# Varying a nanobody against a redoxin family protein

The starting design is a nanobody that sits against loops and helices of a redoxin family protein from Flavobacteriaceae, using its three binding loops (CDR1, CDR2 and CDR3) and nearby framework. All structures and binding effects here are computed, so they are plausible estimates rather than measurements.

Target sequence: MSIKRIILLVALHIFLVGNAQEKRFTQAALLDTLIDTQGNRVTFASVLKKHEGKPVFIDIWATWCRDCLVAMPQLHELMDDAKKVDFVFISLDRNQDSWRKGIEKYDLGQREHYFSVEGWKSDLFSSIDLDWIPRYMIIGPDGKIELFKAIKLDDIELKRIIDLNHKK

Starting nanobody: DVQLVESGGGLVQPGGSLRLSCVASGFTFSSYWMGWVRQAPGKGLEWVSEISFDGDTYYADSVKGRFAISRDNAKNTLYLQMNRLKPEDTAVYYCARGEFAGEGKSYAGQGTQVTVSS

A model of the two together, with the target as the first chain:
Amino acid sequence: MSIKRIILLVALHIFLVGNAQEKRFTQAALLDTLIDTQGNRVTFASVLKKHEGKPVFIDIWATWCRDCLVAMPQLHELMDDAKKVDFVFISLDRNQDSWRKGIEKYDLGQREHYFSVEGWKSDLFSSIDLDWIPRYMIIGPDGKIELFKAIKLDDIELKRIIDLNHKK
Amino acid sequence: DVQLVESGGGLVQPGGSLRLSCVASGFTFSSYWMGWVRQAPGKGLEWVSEISFDGDTYYADSVKGRFAISRDNAKNTLYLQMNRLKPEDTAVYYCARGEFAGEGKSYAGQGTQVTVSS
Repeated sequence: MSIKRIILLVALHIFLVGNAQEKRFTQAALLDTLIDTQGNRVTFASVLKKHEGKPVFIDIWATWCRDCLVAMPQLHELMDDAKKVDFVFISLDRNQDSWRKGIEKYDLGQREHYFSVEGWKSDLFSSIDLDWIPRYMIIGPDGKIELFKAIKLDDIELKRIIDLNHKK
Repeated sequence: DVQLVESGGGLVQPGGSLRLSCVASGFTFSSYWMGWVRQAPGKGLEWVSEISFDGDTYYADSVKGRFAISRDNAKNTLYLQMNRLKPEDTAVYYCARGEFAGEGKSYAGQGTQVTVSS
């Protein structure tokens, strides 16, 4: 076996291991603290555990985010159509009052909501390199990240994953 | 080409009042949430207040009842009326557009110093 084939096989193993690590949340992300609508502090791990065995669509948003609000009609259509997918909202609002008003104002009251305590610099958001909202993620039934990043609901990968595996 | 220019800071005694202004240009002011953040010496940024494009107002607990945020969309100007000022309010105050903080960019001006001291 030539040295070039050995180097290629080693590079392939490193690439595959790296991709596996990027497909799951870090422990720091899982331990991140969120606030639920009842004011309880919960970990992100406990949020994911509630949805174990089902695909989860995560919407990271805020009421001050114009692009988030523009997407709301299309988001409501997606949520009405994708009944086998659980939807979880994590807010970057800077005040819980604006967050709670936004849930009501944009007709999201029937969904699962959390408020980010540490905001942009939280362990969760740092672990996913969050630099823009809206941010959409899809987490598989086994806790693997199936969609790491989408910023628009017409994203080709988002639509493919929803249509093939989780829609309806 | 987004510009935010704060003014109205100064030295004031405890219990005093100041009105901060922020003149905005380079974007459609009326379409954005606007807000105030502050940075005390040696501290990180602290969110103070926000006003929605619809005029709804929100305040940090530390300033609620003492500060009043407002906007004049015809003048592209954001205001913060600060009453019953305390030494703890001493900071540089920045006007900020609320939408883009997470890209590692914050649309904030150079700031205006508020000092509350005897």

Numbering runs sequentially along each chain, without an antibody scheme. The binder's Trp33, Trp47 and Tyr58 lie across a target patch that includes Trp64, Arg94 and Ser98. Its Glu50 and Asp54 form salt bridges with target Arg94 and Lys105, respectively.

## Round 1: F53R

What happens when arginine replaces Phe53 in the binder's CDR2? Computed binding goes down, and the starting design remains the baseline. Phe53 rests against target Leu69, whereas the variant has no reliable placement. A charged side chain probably makes a poor partner for that hydrophobic spot.

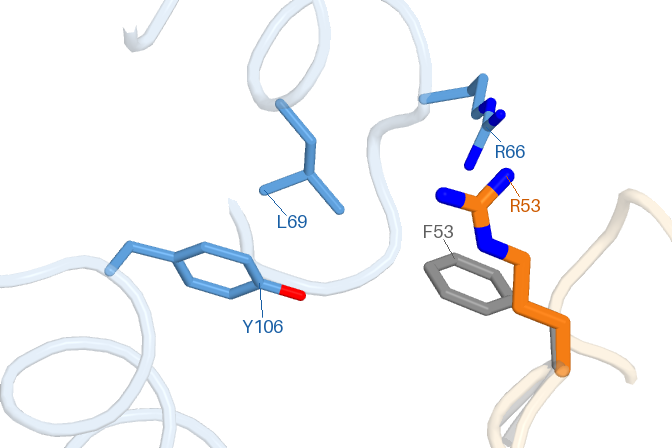
F53R is overlaid on the earlier pose, with the old side chain in gray, the new one in orange and target Arg66, Leu69 and Tyr106 in blue. Here and below, any dashes link polar atoms that lie close in one sampled model; the discussion ignores those that don't recur across predictions.

## Round 2: E103P

How does proline fare in place of Glu103 in CDR3? Computed binding goes up, and E103P enters the baseline. The glutamate has no consistent partner, but proline nestles against target Trp120 and Asp131. Its ring may steady the loop, and removing a negative charge near Asp131 may also help.

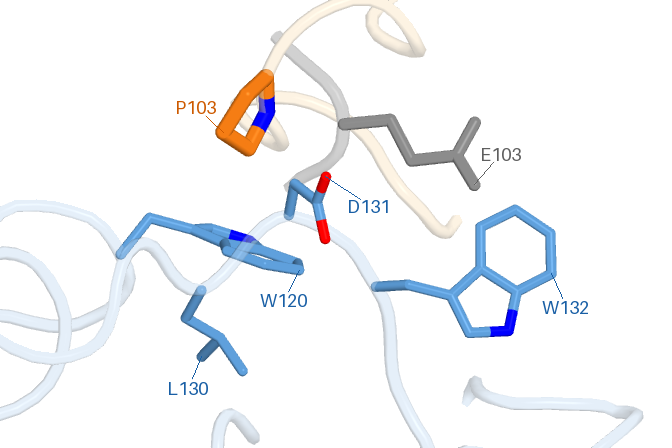
E103P is shown with target Trp120, Leu130, Asp131 and Trp132.

## Round 3: S31D

Does exchanging Ser31 in CDR1 for aspartate matter? Computed binding stays about level, so the baseline keeps serine. Both residues only graze target Arg66, and the added negative charge forms no salt bridge with it.

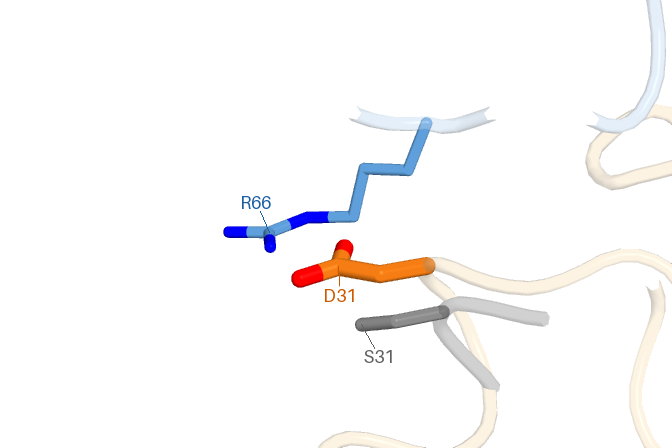
S31D is shown beside target Arg66.

## Round 4: W33Q

What does glutamine do in place of the binder's Trp33? It sends computed binding sharply down and is set aside. Tryptophan lies against target Thr63, Trp64 and Ser98 and hydrogen-bonds to the Thr63 backbone, while the variant finds no dependable pose. Glutamine can also donate a hydrogen bond, so the missing broad ring is a likely cause.

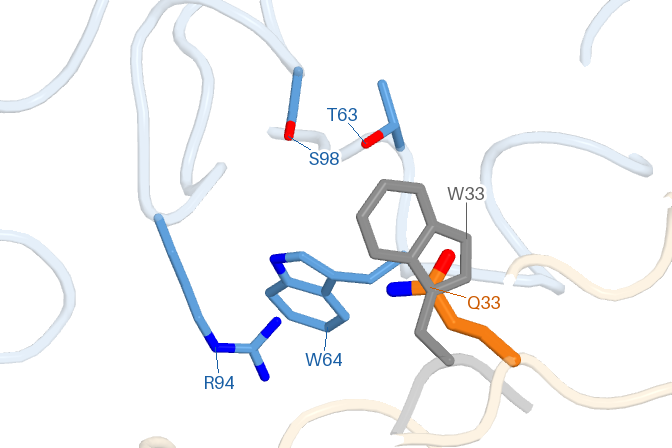
W33Q appears among target Thr63, Trp64, Arg94 and Ser98.

## Round 5: W33N

And with asparagine at the same position? Computed binding again goes far down, and Trp33 stays. The tryptophan's contacts give way to an uncertain placement of the binder. Short, polar asparagine presumably cannot span the surface from target Trp64 to Ser98.

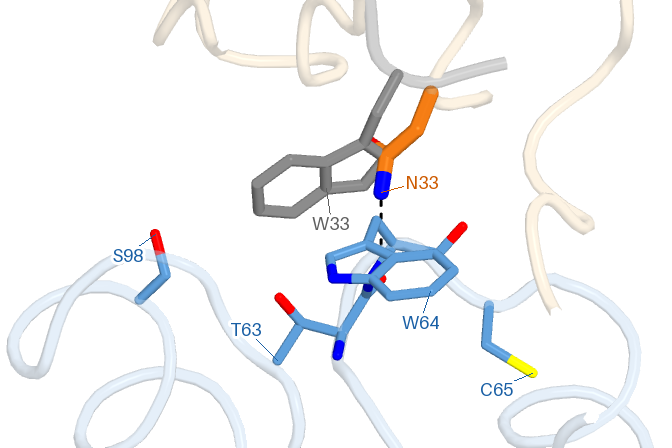
W33N appears among target Thr63, Trp64, Cys65 and Ser98.

## Round 6: W33V

How does valine compare with the binder's Trp33? Computed binding goes down, though less than with either amide, and the baseline holds. Valine still meets target Trp64 but loses Thr63, Ser98 and the hydrogen bond. A small hydrophobic group seems to do only part of the ring's job.

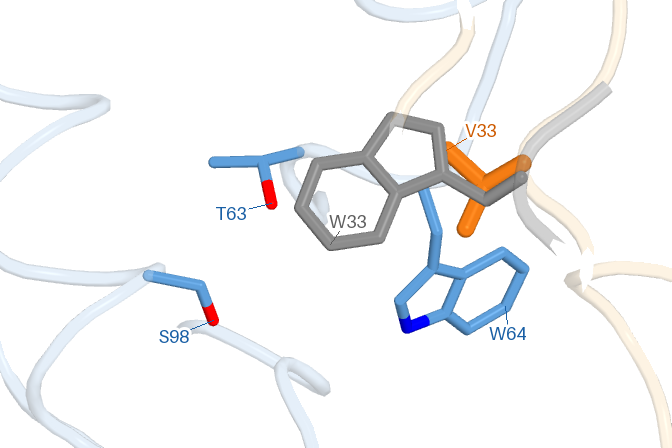
W33V is drawn with target Thr63, Trp64 and Ser98.

## Round 7: Y58N

What follows when Tyr58, at the edge of CDR2, becomes asparagine? Computed binding goes down steeply, so tyrosine is retained. Its ring covers target Asn95, Asp97, Ser98 and Lys101, where a loop enters a helix. The variant cannot be placed with confidence, probably because asparagine is too small to cover that stretch.

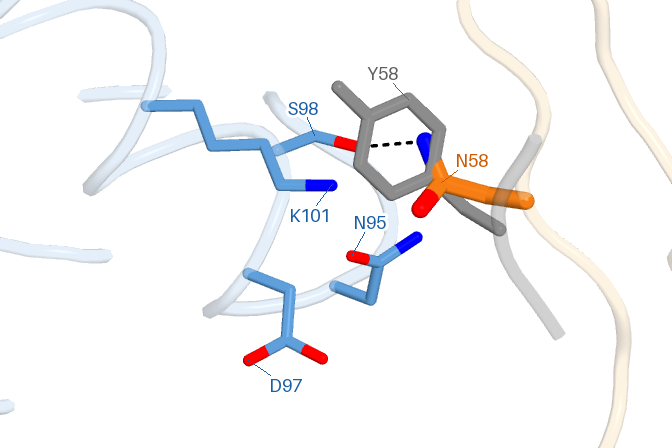
Y58N is drawn with target Asn95, Asp97, Ser98 and Lys101.

## Round 8: F100P

What is the effect of proline at Phe100 in CDR3? Computed binding goes down a long way, and the replacement is dropped. Phe100 only brushes target Arg94 and Trp120, which hardly explains why the variant lacks a settled pose. Proline restricts the backbone and removes its amide hydrogen, so it may distort the loop here.

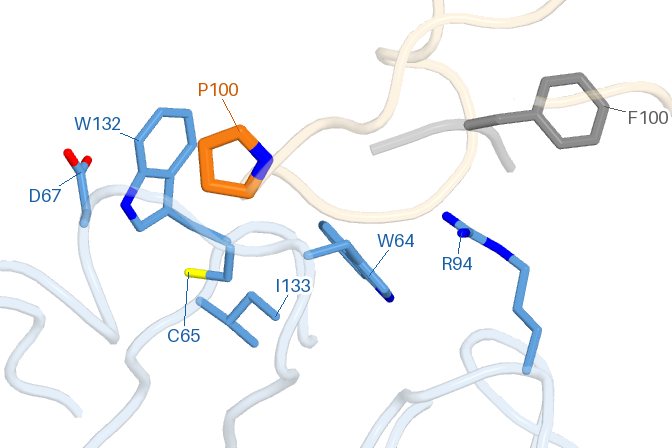
F100P is overlaid on the earlier pose, with target residues including Trp64, Arg94 and Trp132.

## Round 9: Y32T

What if threonine replaces Tyr32 in CDR1? Computed binding goes down, leaving the baseline unchanged. Neither residue touches the target consistently, so the contacts do not explain this result.

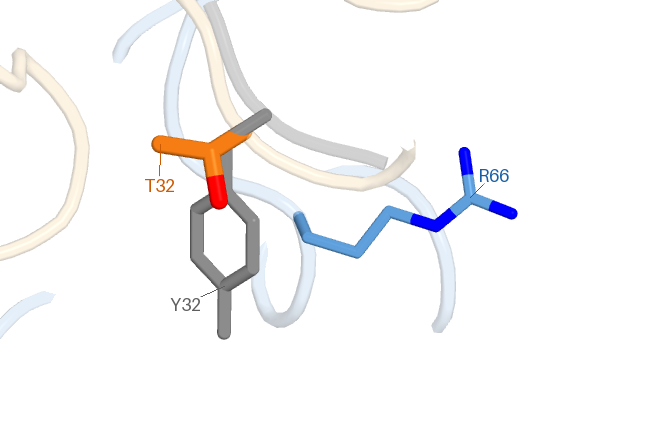
Y32T is shown with target Arg66.

## Round 10: E99N

How does the binder respond when its Glu99 becomes asparagine? Computed binding goes sharply down, and glutamate stays. Glu99 leans on target Trp64, while the variant has no trustworthy pose. The shorter side chain may fail to reach, or the lost charge may matter to the shape of CDR3.

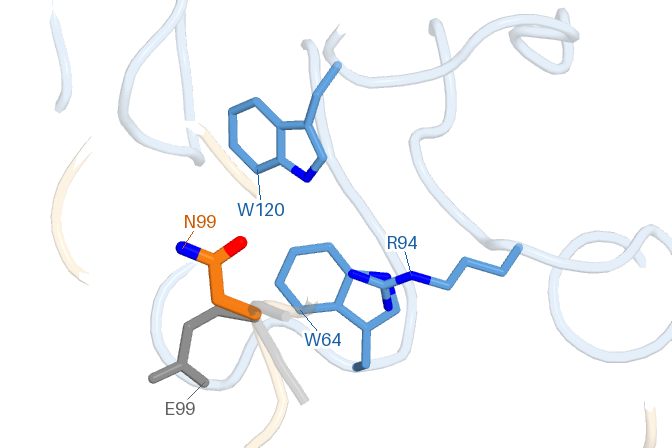
E99N appears with target Trp64, Arg94 and Trp120.

## Round 11: W33Y

What does another aromatic residue, tyrosine, do at binder position 33? Computed binding goes down, so the baseline keeps tryptophan. Tyrosine meets target Thr63 and Trp64 and hydrogen-bonds to Thr63, but loses Ser98. The binder's Tyr58 also loses touch with target Lys101. Like valine, tyrosine costs less than the amides, suggesting that nonpolar surface helps and that tryptophan's larger ring fits most fully.

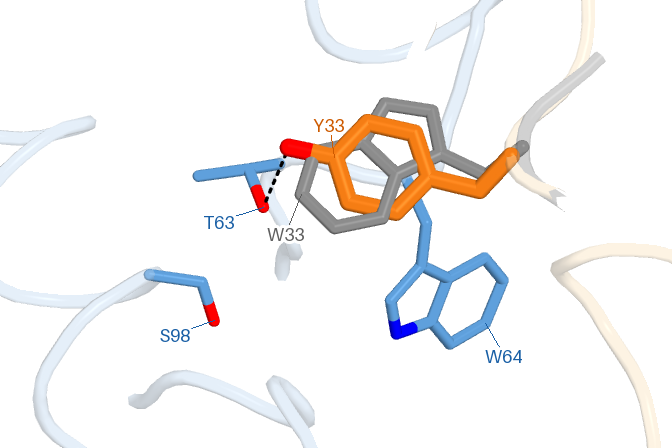
W33Y is shown with target Thr63, Trp64 and Ser98.

## Round 12: A101G

What comes of trimming Ala101 in CDR3 to glycine? Computed binding goes up, and A101G joins E103P in the baseline. Either residue only skims target Trp120, but the binder's Tyr32 now rests against target Arg66. Glycine's backbone freedom may let the nanobody settle differently, making the benefit indirect.

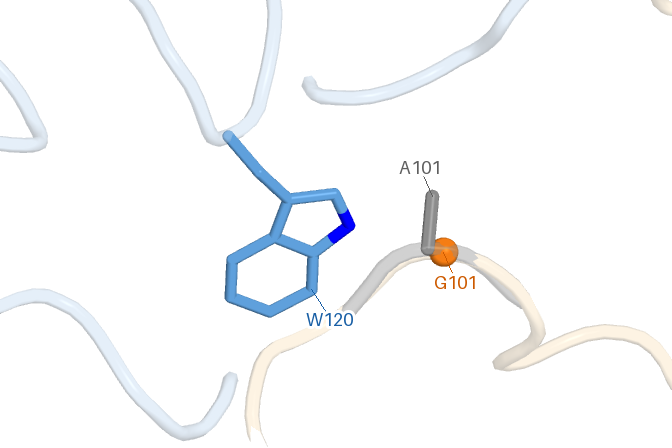
A101G is drawn beside target Trp120.

## Round 13: P103I

How does isoleucine fare in place of the binder's Pro103? Computed binding goes far down, and proline remains. Proline sits against target Trp120 and Asp131, whereas the variant's placement is uncertain. Since both glutamate and hydrophobic isoleucine do worse, proline's compact shape or backbone constraint is probably what counts.

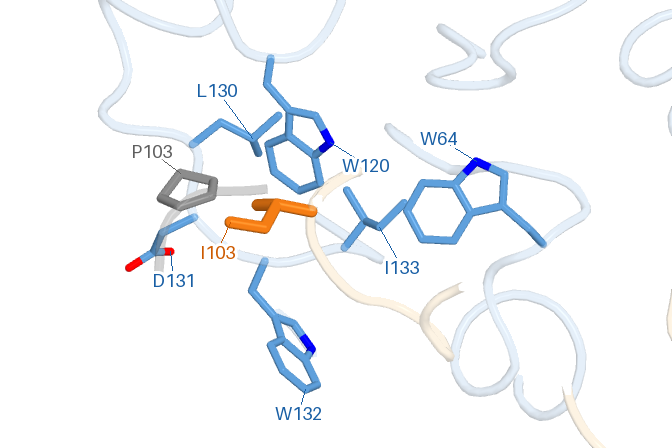
P103I is overlaid on the earlier pose, with target residues including Trp120, Asp131 and Trp132.

## Round 14: S31G

What happens when the binder's Ser31 becomes glycine? Computed binding goes up, and S31G is carried forward. In this baseline serine presses against target Arg66, while glycine hydrogen-bonds to it through the backbone. Having no side chain may allow an approach that serine and aspartate do not.

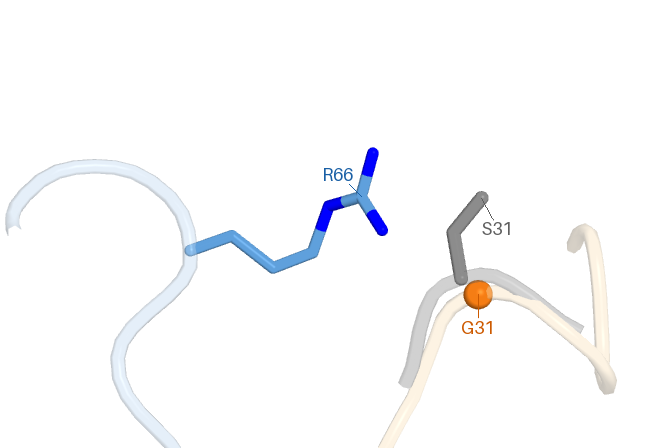
S31G is shown beside target Arg66.

## Round 15: G102Y

What does tyrosine do in place of Gly102 in CDR3? It takes computed binding up and enters the baseline. Glycine scarcely reaches target Trp120, but tyrosine fits against Trp64, Trp120 and Trp132 and hydrogen-bonds to the backbone of Ile133. The binder's Glu99 loses its contact with target Trp64, a cost that filling this aromatic site apparently outweighs.

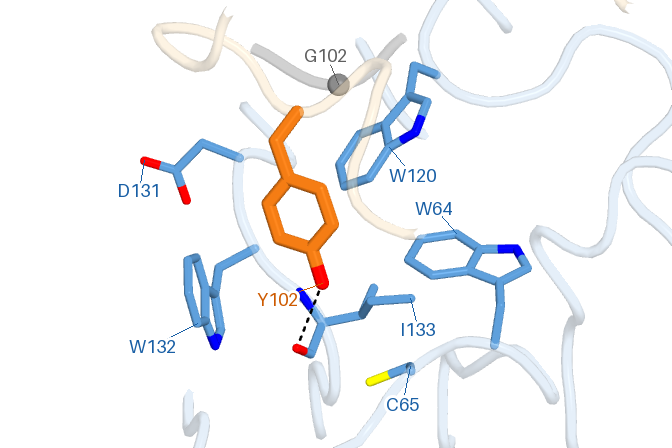
G102Y appears with target residues including Trp64, Trp120, Trp132 and Ile133.

## S31G, A101G, G102Y and E103P together

The best design in the series carries these four replacements, and its computed binding is far above that of the start.

Final nanobody: DVQLVESGGGLVQPGGSLRLSCVASGFTFSGYWMGWVRQAPGKGLEWVSEISFDGDTYYADSVKGRFAISRDNAKNTLYLQMNRLKPEDTAVYYCARGEFGYPGKSYAGQGTQVTVSS

Its interface is predicted with confidence. Here the binder's Phe100 lies against target Arg94 and forms a backbone hydrogen bond to it, while the binder's Lys105 meets target Trp132. The earlier hydrogen bonds from binder Gly31 and Trp33 are not evident in this model.

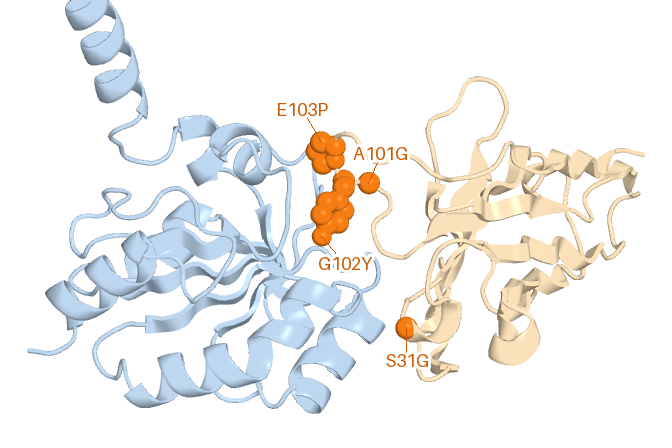
The whole final complex shows the target in pale blue and the binder in pale orange, with side chains that differ from the start as orange spheres.

## What this target wants from a binder

The predictions favor a largely aromatic binding face: tryptophan at binder position 33 against target Thr63, Trp64 and Ser98, phenylalanine at 53 against Leu69, tyrosine at 58 along the Asn95 to Lys101 stretch, and tyrosine at 102 among the target's tryptophans. Binder Trp47, Glu50, Gly98 and Phe100 surround target Arg94, and binder Asp54 pairs with target Lys105, though of these only position 100 is varied.

In the binder's loops, the predictions favor glycine at 31 and 101 and proline at 103, with Tyr32 and Glu99 retained. They disfavor smaller side chains at 33 and 58, especially polar amides, along with arginine at 53, proline at 100 and isoleucine at 103. Even residues that make little contact deserve care, since replacing them can lower computed binding.